A nanobody against a Paracoccus sensory transduction regulator

The target was a sensory transduction regulator from Paracoccus, possibly just one domain of it: MAQLDHRIQADETHPIDIAEAVALRRGWEFQRMADDQIAVTIRGQWRDHALTLAWSGRDEMLRLICCFDLDPPEARMPALYQLLNLVNDEVWDGSFAFWPQQRVMVWRYGLVLSGQALAEDGQIDCMIRSAVENCERFHPSFQSACRGGEPEAALALALPVALARAA

The starting binder was a 118-residue nanobody: EVQLVESGGGLVQPGGSLRLSCAASDYISSFFWIGWYRQAPGKGREFVAAIILNIKTEYADSVKGRFTISRDNSKNTVYLQMNSLRAEDTAVYYCAANDIEGSTYLYWGQGTQVTVSS

The site lay mostly on the target's strands, with hydrophobic Ile65, Cys67 and Trp99 near loops bearing Arg58, Asp59, Gln101 and Gln102. Numbering is sequential along each chain, not by antibody convention. Every structure and change in binding here was computed, and none was measured. Each candidate was compared with its parent, the best design up to then.

The first candidate combined W33F in CDR1 with N98T in CDR3. The binder's Trp33 had rested against target Gln102, and Asn98 against Trp99. Predicted affinity rose, and this became the parent. Phe33 kept its contact, while Thr98 stayed beside Trp99 and added a hydrogen bond to Gln102. Binder Thr104 also gained a backbone hydrogen bond there, so a closer fit around Gln102 may have helped.

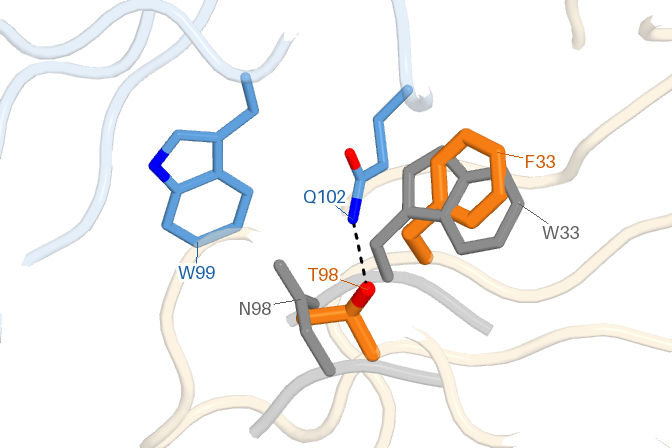
N98T and W33F beside Trp99 and Gln102, with old side chains gray, new ones orange and target residues blue. Dashes in these pictures mark polar contacts in a single prediction; the text goes by what most predictions agree on, which may be fewer bonds.

Next came F33P, K56S, E101D and T104I. Phe33 had touched target Gln102, and Thr104 both Trp99 and Gln102. Lys56, in CDR2, had met Ala50 and paired with Asp69, while Glu101 had paired with Arg63. The set was predicted to be strongly deleterious. No reliable binding mode emerged, leaving the cause unresolved.

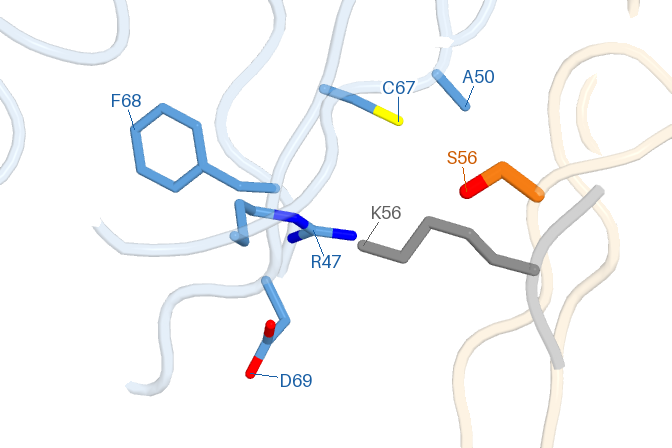
K56S near target Arg47, Ala50 and Asp69.

S103F and L106E changed CDR3, where Ser103 had grazed target Trp99 and Leu106 had lain against Gln101 and Gln102. Predicted affinity fell sharply. The nanobody could not be placed with confidence; putting a charge where leucine had packed is one possible reason.

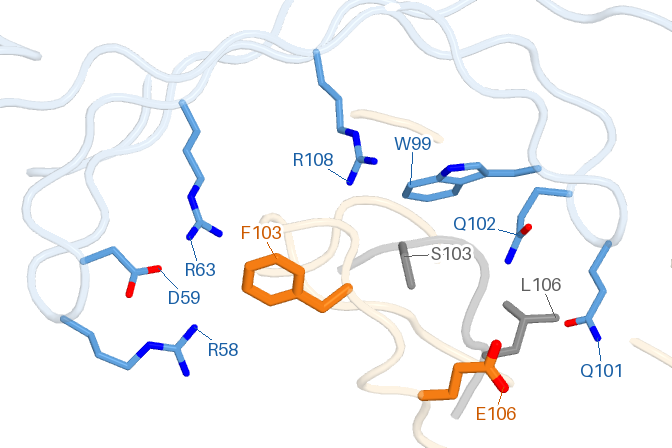
S103F and L106E with target Trp99, Gln101 and Gln102.

T104S removed a methyl group from a residue that touched target Trp99 and hydrogen-bonded through its backbone to Gln102. This was predicted to be beneficial and was carried forward. Ser104 kept both interactions, and binder Glu101 lost its salt bridge to Arg63, so the contacts did not explain the gain.

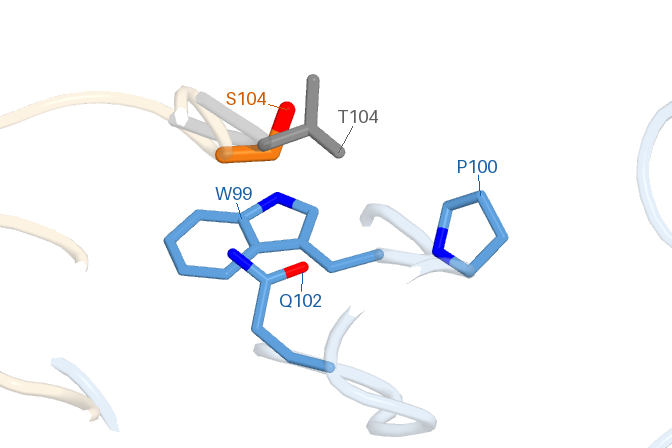
T104S beside target Trp99 and Gln102.

S103Y enlarged a serine that only brushed target Trp99 and Arg108. The prediction was neutral, and the parent stayed. Tyrosine made equally faint contact, suggesting a position at the rim with room to spare.

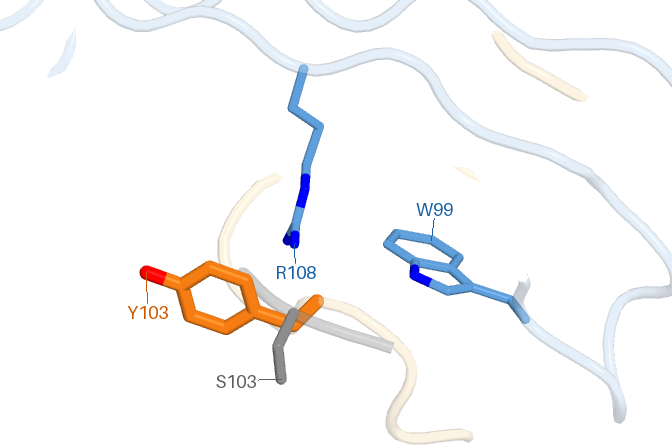
S103Y near target Trp99 and Arg108.

F32W altered the CDR1 ring that sat among target Ile65, Cys67, Trp99, Val104 and Val106. Predicted affinity held about level, and the mutation was not kept. Trp32 met Thr52, Ile65 and Trp99, apparently trading one set of packing contacts for a comparable one.

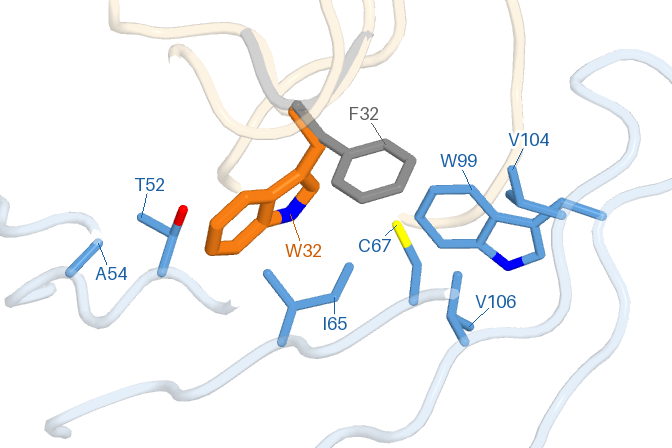
F32W among target Thr52, Ile65, Cys67 and Trp99.

F32G removed that same ring from the hydrophobic patch around Ile65. This time predicted affinity fell. Glycine made no lasting contact with the target, so the patch probably needed a bulky side chain to cover it.

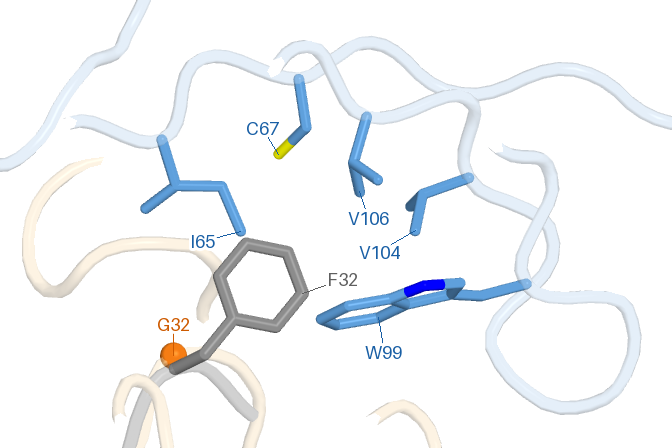
F32G with target Ile65, Cys67 and Trp99.

Another candidate paired N54Y in CDR2 with L106H. Asn54 had touched target Met33 and hydrogen-bonded to Gln37, and Leu106 had leaned on Gln101 and Gln102. The pair was predicted to be highly deleterious. Without a dependable model of the complex, neither mutation could be singled out.

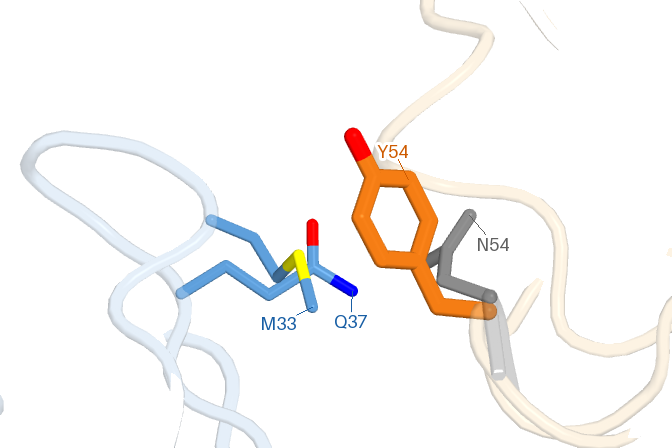
N54Y near target Met33 and Gln37.

E58L, T98D, I100K and S103T came together. Binder Glu58, in CDR2, had sat near the like charge of Asp69. Thr98 had engaged Trp99 and Gln102, Ile100 had touched Thr52, and Ser103 had skimmed Trp99 and Arg108. Predicted affinity rose, making this the new parent. Leu58 lay against Asp69, Asp98 and Lys100 made no consistent contact, and Thr103 remained peripheral. Binder Phe32 left Cys67, Trp99 and Val104 for Thr52 and Ala54, keeping Ile65. Relief of charge repulsion was a plausible contributor, though no variant isolated it.

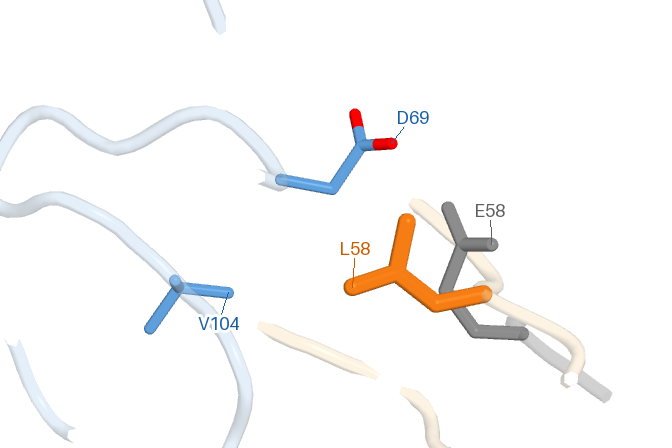
E58L near target Asp69 and Val104.

F33P was then tried alone, replacing the ring beside target Gln102. Predicted affinity dropped steeply, and no convincing complex formed in the model. Proline lacks both the ring and a backbone NH, so it may have disturbed CDR1 as well as the contact. It could also have accounted for the second candidate's result.

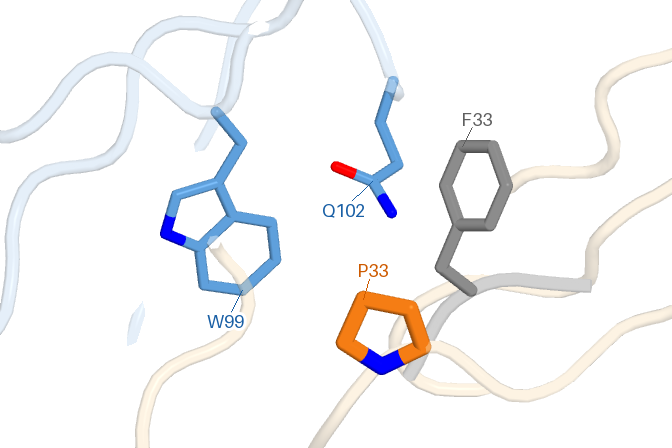
F33P near target Trp99 and Gln102.

S104A took the hydroxyl from the serine adjoining target Trp99 and Gln102. It was predicted to be neutral and was not adopted. Alanine preserved the packing and the backbone hydrogen bond, suggesting that the hydroxyl was dispensable.

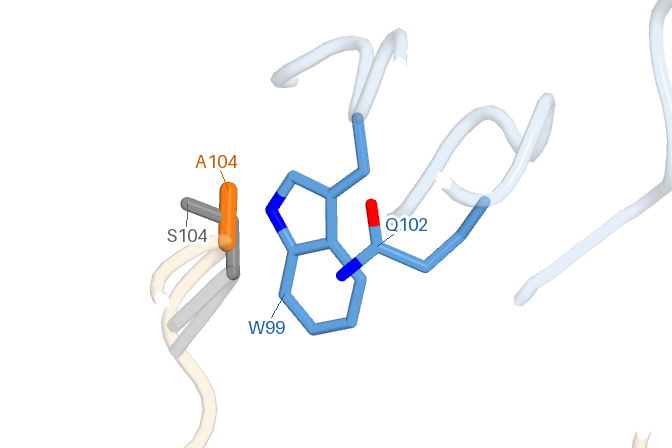
S104A beside target Trp99 and Gln102.

The following candidate carried L53P, N54S, T103G and L106V. Leu53, in CDR2, had nestled against target residues Ala50 to Thr52 and Ile65 to Cys67, with a backbone hydrogen bond to Thr52. Asn54 had met Met33 and Gln37, Thr103 had grazed Trp99 and Arg108, and Leu106 had touched Gln101 and Gln102. The predicted effect was strongly deleterious, with no trustworthy placement of the binder. Proline at the extensively packed position 53 was a likely, but unproven, cause.

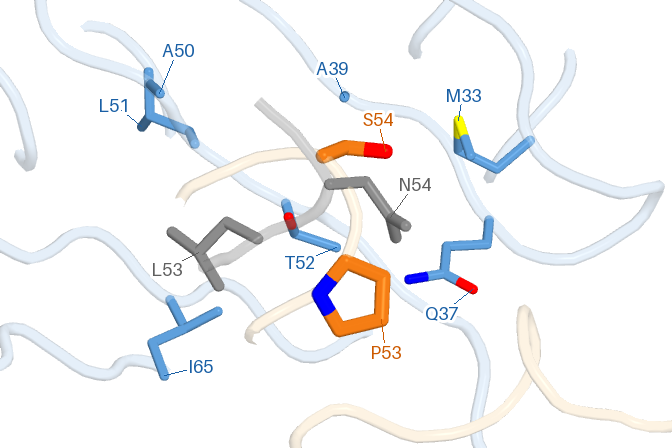
L53P and N54S with target Met33, Gln37, Thr52 and Ile65.

K56W, E101K, G102Y and L106M followed. Lys56 had touched target Ala50, and Leu106 had touched Gln101 and Gln102. Glu101, though near Asp59, now formed salt bridges with Arg58 and Arg63, and Gly102 had a backbone hydrogen bond to Arg108. Predicted affinity fell a long way. Trp56 added Cys67 and Met106 kept the old contacts, but Lys101 scarcely reached Arg63, Tyr102 lost its hold, and Leu53 lost its bond to Thr52. Reversing the charge beside the arginines probably contributed.

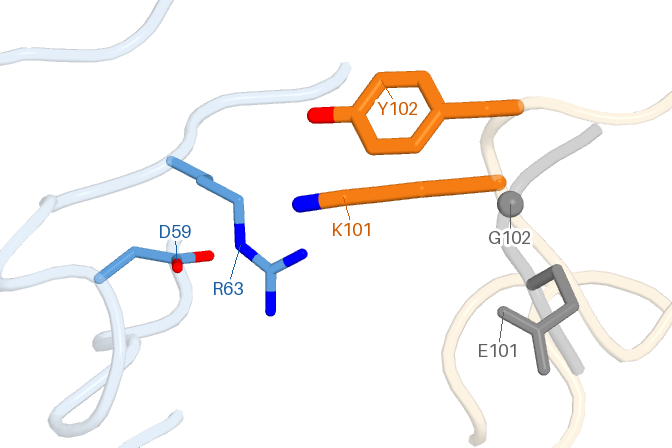
G102Y and E101K near target Asp59 and Arg63, with the old binder laid onto the new pose.

Then came F32Y, N54G, E101G and S104K. Phe32 had contacted target Thr52, Ala54 and Ile65, and Asn54 had contacted Met33 and Gln37. Glu101 had paired with Arg58 and Arg63, and Ser104 had adjoined Trp99 and Gln102. The combination was predicted to be severely deleterious. The nanobody shifted, with Tyr32 against Ala54, Arg63 and Ile65, and Gly101 bonding through its backbone to Arg108. Gly54 hardly met Met33 and Lys104 disengaged. Losing the salt bridges and hydrogen bonds together may have loosened the interface.

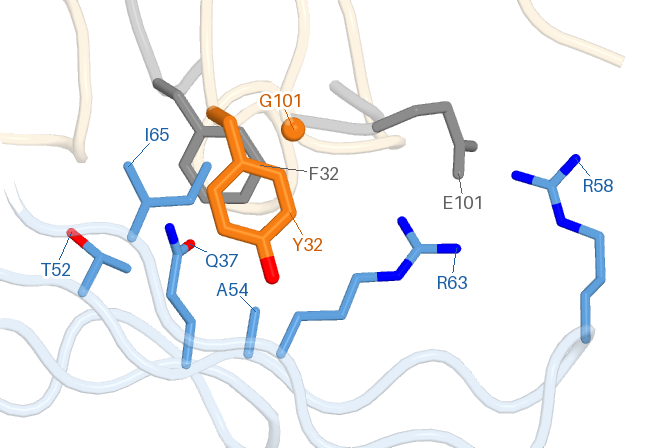
F32Y and E101G with target Thr52, Ala54, Arg58, Arg63 and Ile65.

F33W restored the original tryptophan in place of the phenylalanine touching target Gln102. Predicted affinity fell sharply, and no credible binding mode remained. Since the starting design had accommodated tryptophan, its effect seemed to depend on the mutations acquired since.

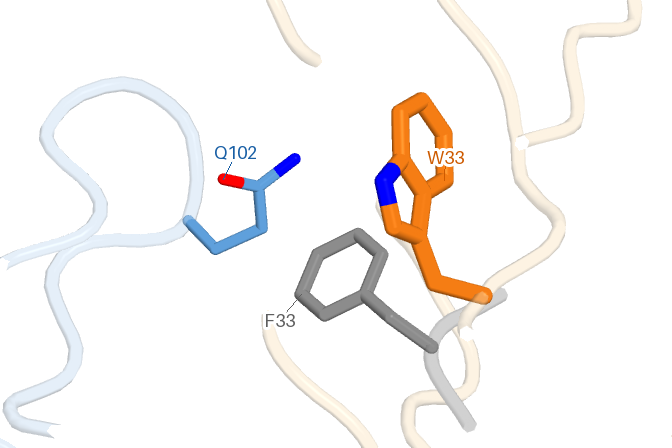
F33W beside target Gln102.

The best design overall carried W33F, E58L, N98D, I100K, S103T and T104S. It was predicted to bind far better than the start, with moderate confidence in its modelled interface: EVQLVESGGGLVQPGGSLRLSCAASDYISSFFFIGWYRQAPGKGREFVAAIILNIKTLYADSVKGRFTISRDNSKNTVYLQMNSLRAEDTAVYYCAADDKEGTSYLYWGQGTQVTVSS

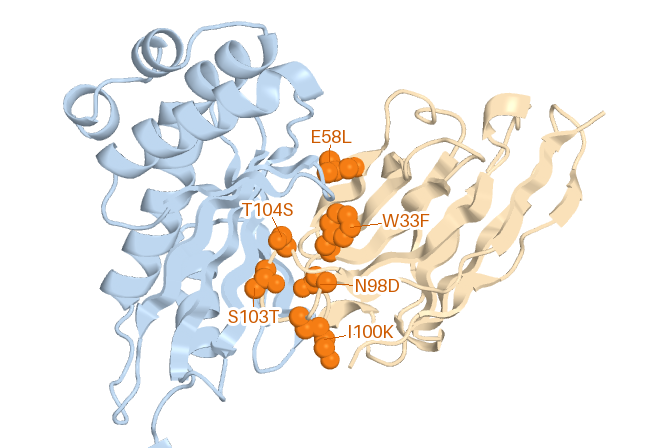
The whole final complex, with the target pale blue, the binder pale orange and side chains that differ from the start as orange spheres.

The predictions favored a large aromatic at binder position 32, either phenylalanine or tryptophan, over target Ile65, and disfavored glycine there. At position 33, beside Gln102, they favored phenylalanine over both proline and tryptophan. Position 104 suited a small residue, serine or alanine, with its backbone bonded to Gln102, while position 103 tolerated a larger one.

Other preferences were less certain, because they rested on combined mutations. The models favored keeping hydrophobic Leu53 against the target's strands, polar Asn54 by Gln37, acidic Glu101 between Arg58 and Arg63, and Leu106 against Gln101 and Gln102. They also pointed toward an uncharged residue at binder position 58, facing Asp69, and away from proline at 53 or a positive charge at 101.